# Mutational analysis of an antibody Fv designed against an Ignicoccus protein

The target is Sjögren's syndrome/scleroderma autoantigen 1 from Ignicoccus: MVDVVKRAAELLKEGAVMLPETCPLCGSPLYKLKDGRIVCPIHGEIRKITSRREETEIKVDNTLDDLINAILEKVIDFTSKIPKATKLEADELNIWLSNLEKAIEIRRKLSISKNES

The starting Fv is: VH: DVQLQESGPSLVKPSQTLSLTCSVTGDTSNIVQWSWIRKFPGNRLEYMGYVHYAGVSGYNPSLKSRISITRDTSKNQYYLDLNSVTTEDTATYYCANLFLGYWGQGTLVTVSA VL: DIVLTQSPATLSVTPGNSVSLSCRASQSVYNYLHWYQQKSHESPRLLIKYASERESGIPSRFRGRGRGTRFRLSINSVETEDFGMYFCQQSNSGLSTFGGGTKLEIK

Predicted complex (target, then binder):
Amino acid sequence: MVDVVKRAAELLKEGAVMLPETCPLCGSPLYKLKDGRIVCPIHGEIRKITSRREETEIKVDNTLDDLINAILEKVIDFTSKIPKATKLEADELNIWLSNLEKAIEIRRKLSISKNES
Amino acid sequence: DVQLQESGPSLVKPSQTLSLTCSVTGDTSNIVQWSWIRKFPGNRLEYMGYVHYAGVSGYNPSLKSRISITRDTSKNQYYLDLNSVTTEDTATYYCANLFLGYWGQGTLVTVSA
Amino acid sequence: DIVLTQSPATLSVTPGNSVSLSCRASQSVYNYLHWYQQKSHESPRLLIKYASERESGIPSRFRGRGRGTRFRLSINSVETEDFGMYFCQQSNSGLSTFGGGTKLEIK
């Protein structure tokens, strides 16, 4: 069993400074060491997304999900109209189906690229 | 296992101080922070603040002028004091450790003349 | 303050169908985003921690995903016991915050 108080006391004895920020994993106050590292007594240095590429990939994935869902809602809306669709409505549906195909293909290409690392 | 239990008055008059106690039993060796959360009528949750093992508290800025969260480690008790209450403070109050998912059963506090 | 915005506010579903709930953060919370369920007259119950890690005892039909500012909770084949409130909660900032909630109700 980890004694957080004992670990924190050891850090303080070695010159660490307790910070107002807390650990996102357990809520312990964070400690700044003499060498500048900021640590949780239990979890050590807190790993965050540190690469711009990784953060961008998350944004792209989320945006593609939102886009695909929005296109699907548009296509679903057209389903009730198909029996009585005008030519203009049929042309519009074809455009949205093409947009959907593009969005799915973009997502597939990005998934392949991530797996090639 | 860990159990948390809120206690205190169920009715408080406007302008008074709402005082609640969280009593904790069981193995608390992996608990480093204790929080108070309230649920308003309409199902909105509000994080009120915390106290951790080093005795420092942190408070929601919207409550900072009238909230105090403290502890008595010898009793394994954690306290919420909310000053100058109004009817808008009517809510179910929970003590919790959000990192381990431990919650008390909640106590409804009504602020009414 | 980190604001968590949940959508939709209410989601009506027939049992057996699948649903997806959104939580959007006003700034990056990395993967320090958690999901709670609260049924009527019960305390909140932790379902998912760190965006995608199911808590012990949570059925596999609950799945979380996301990182940064956008997160989703999926429930495959909703069961009658799943109806209630769902909240996201972030622990990245020293003061936690909750989303406004999504009510999952029977259609």
């Amino acid at each position: 069993m980890v004694d957080v108080v004992k670990r924190a006391a050891e850090l303080l004895k070695e010159g660490a400074v307790m910070l107002p920020e807390t650990c996102p994993l357990c809520g312990s106050p964070l400690y700044k060491l003499k060498d500048g590292r900021i640590v949780c007594p239990i979890h050590g240095e807190i790993r965050k997304i540190t690469s711009r590429r990784e953060e961008t990939e998350i944004k792209v994935d989320n945006t593609l999900d939102d886009l695909i869902n929005a296109i699907l809602e548009k296509v679903i809306d057209f389903t009730s109209k198909i029996p009585k669709a005008t030519k203009l409505e049929a042309d519009e549906l074809n455009i949205w189906l093409s947009n959907l195909e593009k969005a799915i293909e973009i997502r597939r290409k990005l998934s392949i690229s991530k797996n090639e690392s | 296992d860990v159990q948390l239990q809120e206690s205190g008055p169920s009715l408080v008059k406007p302008s008074q101080t709402l005082s609640l106690t969280c009593s904790v039993t069981g193995d608390t060796s992996n608990i480093v922070q204790w929080s108070w959360i309230r649920k308003f009528p309409g199902n909105r949750l509000e994080y009120m603040g915390y106290v951790h093992y080093a005795g420092v508290s942190g408070y929601n800025p919207s409550l900072k002028s009238r909230i105090s969260i403290t502890r008595d480690t010898s009793k394994n008790q954690y306290y919420l004091d909310l000053n100058s209450v109004t009817t808008e403070d009517t809510a179910t109050y929970y003590c919790a450790n959000l990192f381990l998912g431990y919650w008390g059963q909640g106590t409804l506090v009504t602020v009414s003349a | 303050d980190i604001v968590l915005t949940q959508s939709p506010a209410t989601l009506s579903v027939t049992p057996g169908n699948s649903v997806s709930l959104s939580c959007r953060a006003s700034q990056s919370v990395y993967n320090y985003l958690h999901w709670y369920q609260q049924k009527s007259h019960e305390s909140p119950r932790l379902l998912i921690k760190y965006a995608s890690e199911r808590e012990s005892g949570i059925p596999s039909r609950f799945r979380g995903r996301g990182r940064g500012t956008r997160f989703r909770l999926s429930i495959n084949s909703v069961e009658t016991e799943d109806f209630g409130m769902y909240f996201c909660q972030q622990s990245n900032s020293g003061l936690s915050t909750f989303g406004g909630g999504t009510k999952l109700e029977i259609k």

The site centers on the target loop from Thr22 to Pro29, flanked by the helix bearing Val4 and Ala8 and the loop from Arg47 to Thr50. Binder residues are labeled HC (heavy chain) or LC (light chain), and unlabeled residues belong to the target. Numbering is sequential along each chain. All structures and binding effects are model predictions, so experiments might show something different.

## Trial 1

Phenylalanine goes in place of HC Val32, which contacts Val4, Cys26, Gly27 and Ser28, and isoleucine in place of LC Asn92, which grazes Pro24 and Lys48. The variant is predicted to bind more tightly and becomes the baseline, the design on which further mutations are made.

HC Phe32 gives up Gly27 but reaches Ile42, while LC Ile92 stays peripheral. The larger ring plausibly fills a nonpolar patch better, although neither mutation is tested alone.

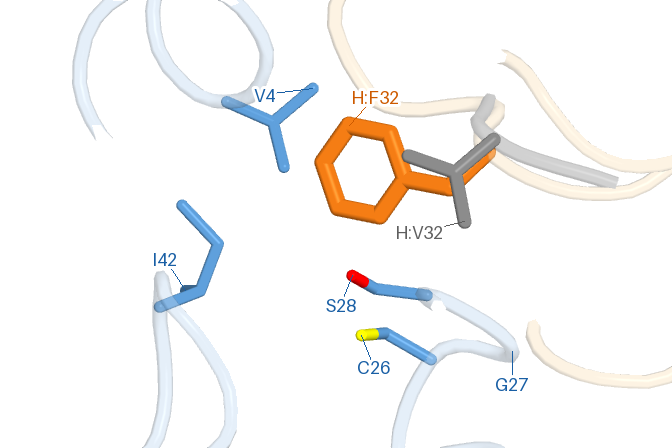
Phenylalanine (orange) in place of HC Val32 (gray), with target residues including Val4, Cys26 and Ile42 in blue. Dashes in these pictures mark polar contacts in a single prediction; the description keeps to bonds found in a majority of the models.

## Trial 2

Valine returns in place of HC Phe32, the contact to Ile42, with arginine in place of LC Tyr32, which lies against Pro24 and Leu25. The calculation strongly disfavors the pair and finds no reliable binding mode. Since the starting design docks with valine, the likelier cause is the flexible, charged arginine facing nonpolar residues.

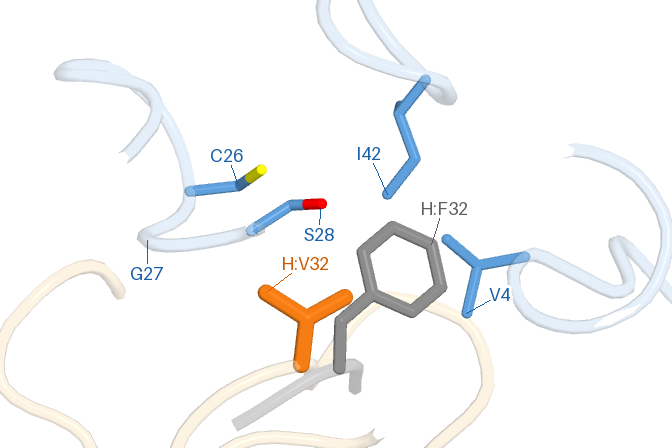
Valine in place of HC Phe32, near Val4, Cys26 and Ile42.

## Trial 3

This trial puts tyrosine in place of HC Phe99, which covers Pro24 through Gly27, and glycine in place of LC Ser28, which brushes Ile58. The variant is predicted to bind more weakly. HC Tyr99 keeps the same partners, and LC Gly28 makes no lasting contact. The contacts explain little, though glycine may loosen its loop.

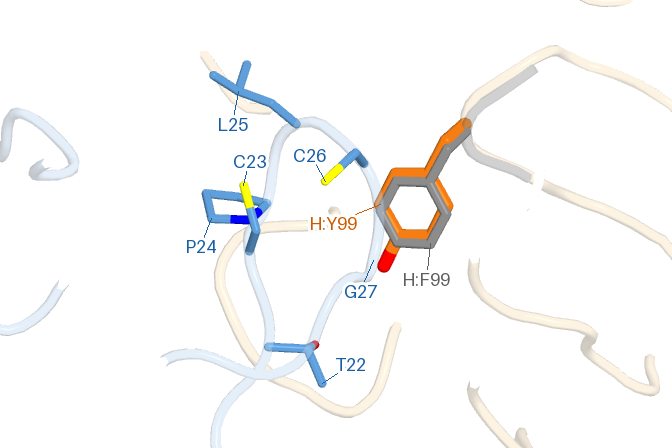
Tyrosine in place of HC Phe99, superimposed beside Thr22 through Gly27.

## Trial 4

Leucine is tested in place of HC His52, which touches Met18 and Pro29, with glutamate in place of LC Tyr32, over Pro24 and Leu25. The combination is predicted to be highly deleterious, and the complex is poorly defined. Burying a carboxylate against nonpolar side chains is probably costly, and losing the histidine may also matter.

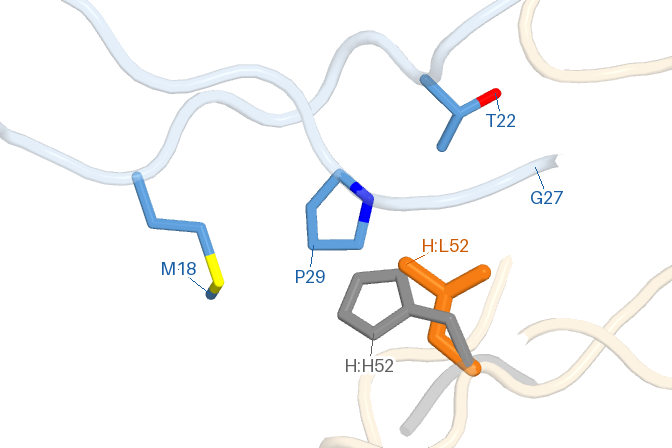
Leucine in place of HC His52, overlaid on the baseline complex near Met18 and Pro29.

## Trial 5

Asparagine goes in place of HC Tyr53, which contacts Val4, Ala8 and Pro29 and hydrogen-bonds to Ser28 and Tyr31. With it come aspartate in place of LC Ser28, near Ile58, and lysine in place of LC Tyr30, which rests on Lys48 through Thr50.

This variant is predicted to bind far more weakly, with no dependable placement. Removing aromatic surface on both sides of the central loop is a likely reason.

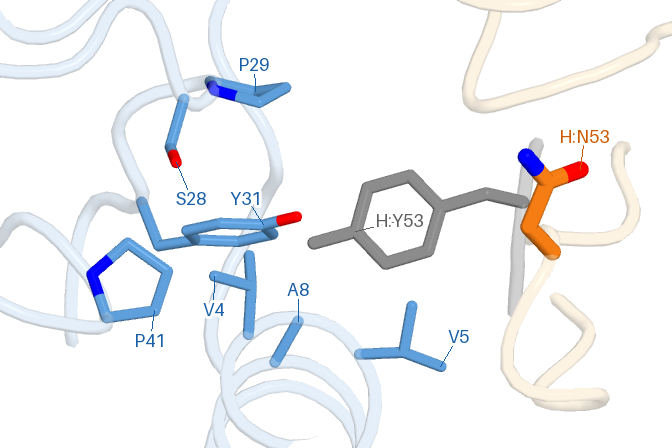
Asparagine in place of HC Tyr53, near Val4, Ala8, Ser28 and Pro29.

## Trial 6

The mutations are leucine in place of HC Phe32 (on Val4, Cys26, Ser28 and Ile42), tryptophan in place of LC Ser28 (near Ile58) and phenylalanine in place of LC Ser91 (hydrogen-bonded to the Pro24 backbone). The set is disfavored by the calculation.

HC Leu32 retains only Val4 and Cys26, LC Phe91 touches Pro24 without the hydrogen bond, and LC Tyr32 loses Leu25. New contacts, including LC Trp28 against Glu55 and Lys59, apparently fail to compensate.

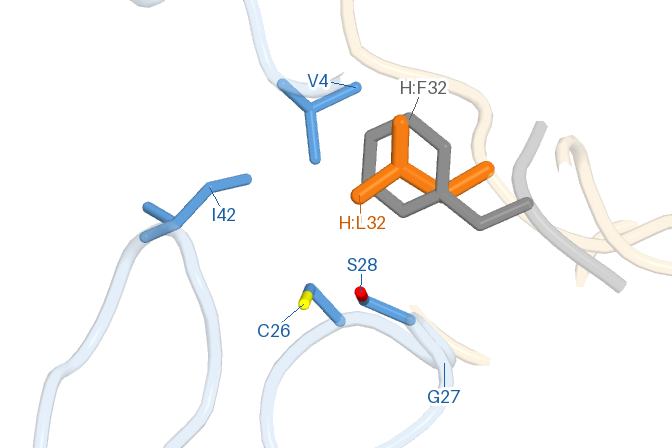
Leucine in place of HC Phe32, with Val4, Cys26, Ser28 and Ile42.

## Trial 7

Phenylalanine goes in place of LC Tyr30, on Lys48 through Thr50, and methionine in place of LC Tyr32, on Pro24 and Leu25. Predicted binding is much weaker, and no convincing complex forms. Both replacements are nonpolar, which suggests that a tyrosine hydroxyl or ring shape matters at one or both positions.

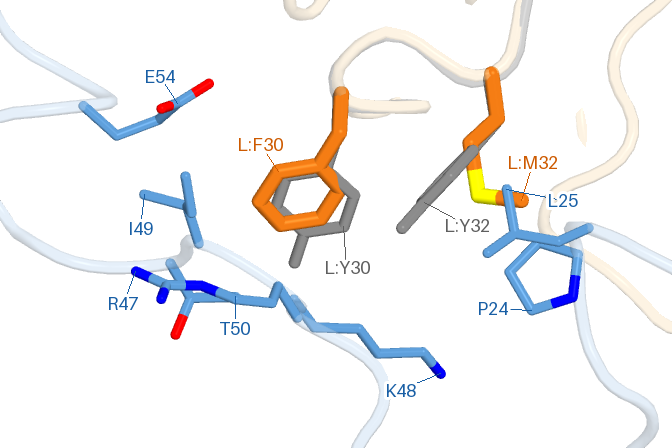
Phenylalanine in place of LC Tyr30 and methionine in place of LC Tyr32, overlaid on the baseline complex near Pro24, Leu25, Lys48 and Ile49.

## Trial 8

This variant has leucine in place of HC Ala54, which contacts Met18, and threonine in place of HC Ser57, which has no consistent partner. Asparagine also returns in place of LC Ile92, at the edge of Pro24 and Lys48.

The calculation strongly disfavors it and leaves its position uncertain. Leucine may crowd the surface around Met18, but the individual effects are unresolved.

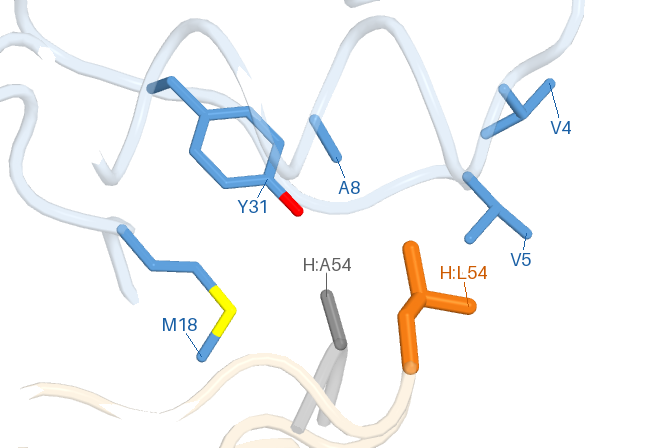
Leucine in place of HC Ala54, with Ala8, Met18 and Tyr31.

## Trial 9

Valine goes in place of HC Tyr50, which touches Thr22. Leucine goes in place of both LC Tyr32, on Pro24 and Leu25, and LC Tyr50, which contacts Leu25 and hydrogen-bonds to its backbone. The mutations are predicted to be severely deleterious, with no reliable docking. Smaller aliphatic side chains probably cannot enclose the central loop as the tyrosines do.

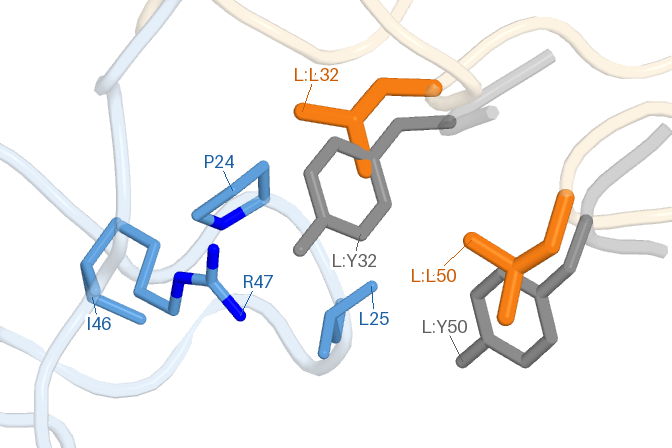
Leucines in place of LC Tyr32 and LC Tyr50, near Pro24 and Leu25.

## Trial 10

The trial combines tryptophan in place of HC Phe32 (between Val4 and Ile42), methionine in place of HC Phe99 (along Pro24 through Gly27) and glutamate in place of LC Ile92 (grazing Pro24 and Lys48). The variant is predicted to bind much more weakly and has no settled orientation. Tryptophan may be too bulky here, or methionine may cover the loop less well than a flat ring.

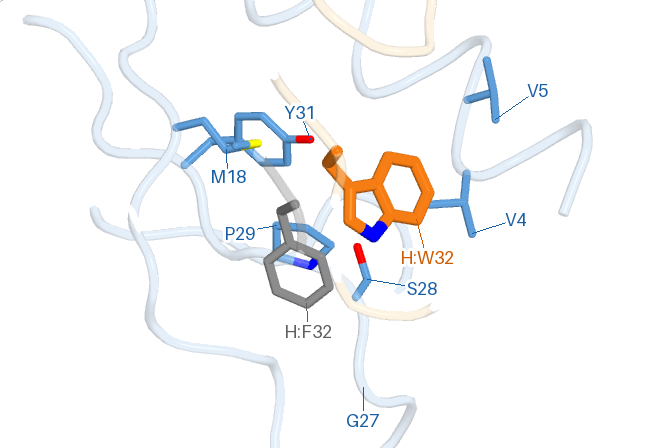
Tryptophan in place of HC Phe32, with Val4, Ser28 and Pro29.

## Trial 11

Alanine goes in place of LC Tyr30, on Lys48 through Thr50, and valine in place of LC Ser91, a hydrogen-bond partner of Pro24. The pair is heavily disfavored by the calculation, which yields no trustworthy structure. Alanine lacks the ring and valine the hydroxyl, and either loss could be responsible.

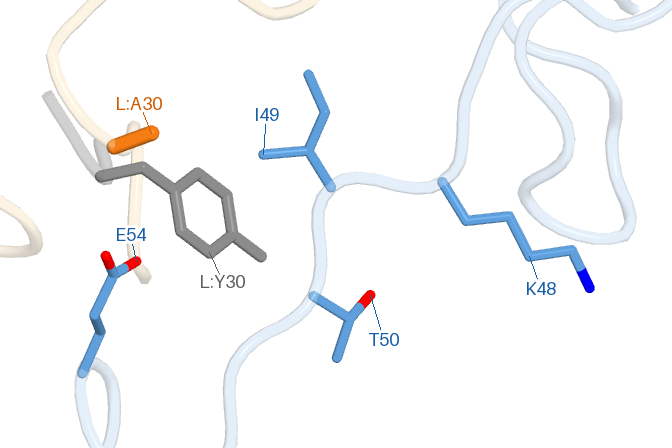
Alanine in place of LC Tyr30, with Lys48, Ile49 and Thr50.

## Trial 12

Tyrosine in place of HC Phe99, on Pro24 through Gly27, is now paired with glutamate in place of LC Tyr30, on Lys48 through Thr50. The variant is predicted to bind far more weakly.

The Fv docks differently: HC Tyr99 moves to Met18 through Pro20, and LC Glu30 forms a salt bridge with Lys32. Loss of the LC ring may release the original arrangement, and the new contacts appear to be a poor substitute.

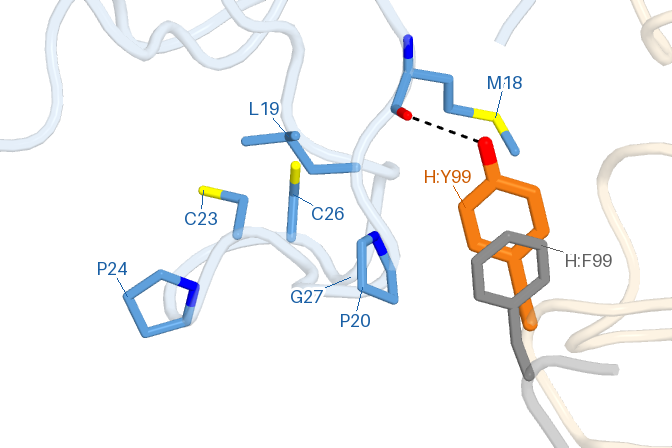
Tyrosine in place of HC Phe99, with Met18, Leu19, Pro20 and Pro24.

## Trial 13

Tryptophan goes in place of HC Tyr53, which contacts Val4, Ala8 and Pro29 and hydrogen-bonds to Ser28 and Tyr31. With it come glycine in place of HC Val56, which skims Met18, and tyrosine in place of HC Phe99, on Pro24 through Gly27. The set is favored by the calculation, and all three mutations enter the baseline.

HC Trp53 adds Val5 and keeps the hydrogen bond to Ser28, though not the one to Tyr31. HC Gly56 has no stable partner, HC Ala54 eases off Met18, and HC Tyr99 preserves the loop contacts. Broader coverage of the helix by the indole may explain the gain, but no mutation is isolated.

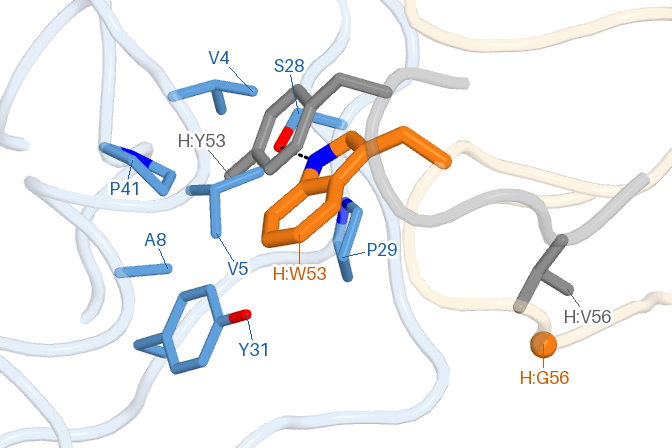
Tryptophan in place of HC Tyr53 and glycine in place of HC Val56, with Val4, Val5, Ala8 and Ser28.

## Trial 14

The new baseline receives arginine in place of HC Phe32 (between Val4 and Ile42), tyrosine in place of HC Ala54 (lightly touching Met18 and Pro29) and leucine in place of LC Tyr32 (on Pro24 and Leu25). The result is predicted to be strongly deleterious, with no well-defined complex. Charge in a nonpolar patch, crowding near Met18 and loss of the LC ring are all plausible causes.

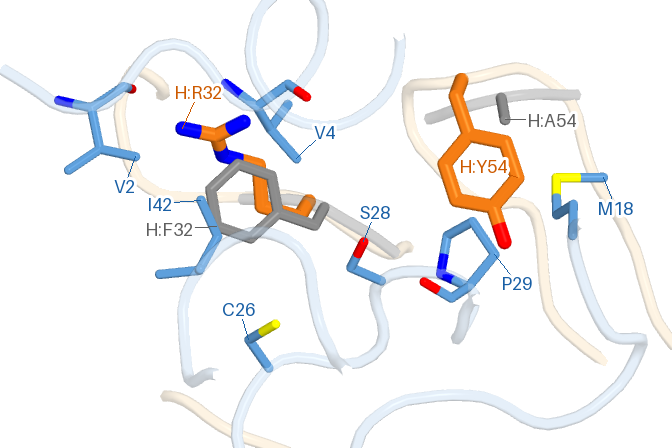
Arginine in place of HC Phe32 and tyrosine in place of HC Ala54, overlaid on the baseline complex near Val4, Met18 and Ile42.

## Trial 15

Glutamine goes in place of LC Tyr32, on Pro24 and Leu25. Methionine in place of LC Ile92 and serine in place of LC Gly94 alter residues that only graze the loop around Thr22. Much weaker binding is predicted, and the Fv cannot be placed reliably. Loss of the tyrosine is the likeliest cause, since it makes the closest contact of the three.

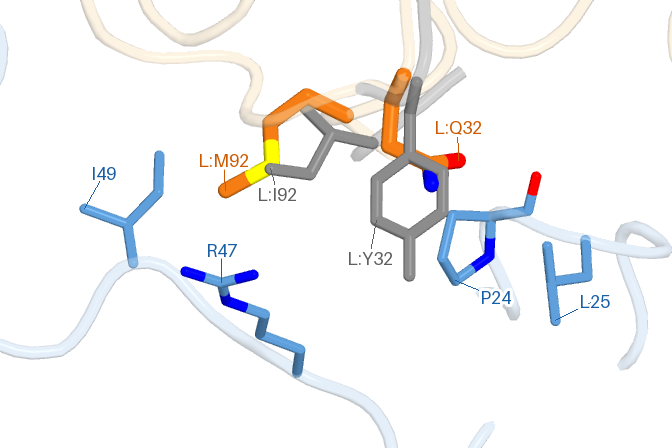
Glutamine in place of LC Tyr32 and methionine in place of LC Ile92, overlaid on the baseline complex near Pro24 and Leu25.

## Trial 16

Isoleucine goes in place of HC Gln33, which hydrogen-bonds to the Gly27 backbone. Asparagine goes in place of LC Tyr30, which in this baseline lies on Lys48 and Ile49 and hydrogen-bonds to the Lys48 backbone. The calculation disfavors the pair by a wide margin.

HC Ile33 still touches Gly27 and LC Asn30 touches Ile49, but both hydrogen bonds and the packing against Lys48 disappear, which probably accounts for the decline.

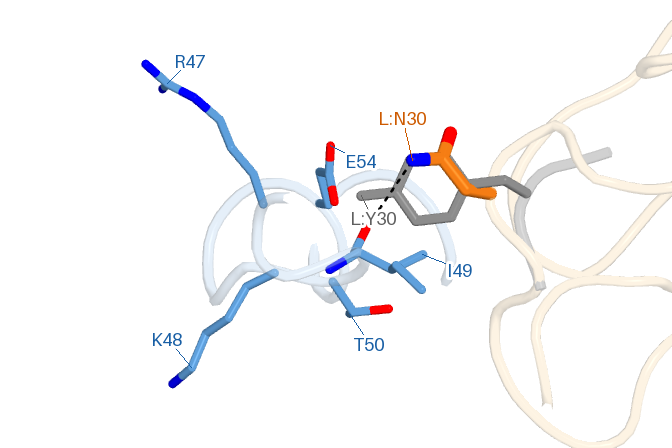
Asparagine in place of LC Tyr30, near Lys48 and Ile49.

## Best design and target preferences

The best design comes from trial 13: VH: DVQLQESGPSLVKPSQTLSLTCSVTGDTSNIFQWSWIRKFPGNRLEYMGYVHWAGGSGYNPSLKSRISITRDTSKNQYYLDLNSVTTEDTATYYCANLYLGYWGQGTLVTVSA VL: DIVLTQSPATLSVTPGNSVSLSCRASQSVYNYLHWYQQKSHESPRLLIKYASERESGIPSRFRGRGRGTRFRLSINSVETEDFGMYFCQQSISGLSTFGGGTKLEIK

It differs from the start by HC Phe32, HC Trp53, HC Gly56, HC Tyr99 and LC Ile92. It is predicted to bind far more tightly than the starting Fv, with moderate confidence in the modelled interface.

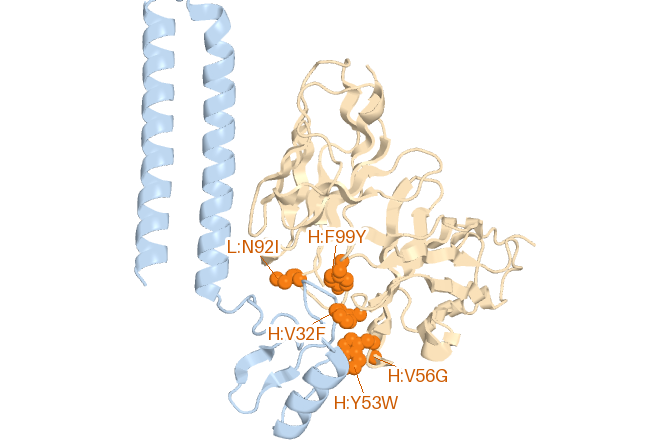
The final complex, with the target pale blue, the binder pale orange and the mutated side chains as orange spheres.

The predictions favor aromatic side chains around the central loop: HC Tyr99 along Pro24 through Gly27, LC Tyr32 and LC Tyr50 at Leu25, and HC Tyr50 at Thr22. On the flanks they favor HC Phe32 reaching Ile42, HC Trp53 against the Val4 helix, and LC Tyr30 on Lys48 and Ile49. Polar HC Gln33 and LC Ser91 supply hydrogen bonds to the target backbone. LC Arg24, LC Arg67 and LC Arg70 add peripheral salt bridges to Asp61 or Asp66, whose value is untested.

Because every trial combines mutations, preferences at single positions remain inferences. The most consistent is to keep LC Tyr30 and LC Tyr32, since every variant replacing either is strongly disfavored. The predictions also argue against smaller, bulkier or charged replacements for HC Phe32, large side chains in place of HC Ala54, and trading the backbone hydrogen bonds for nonpolar bulk.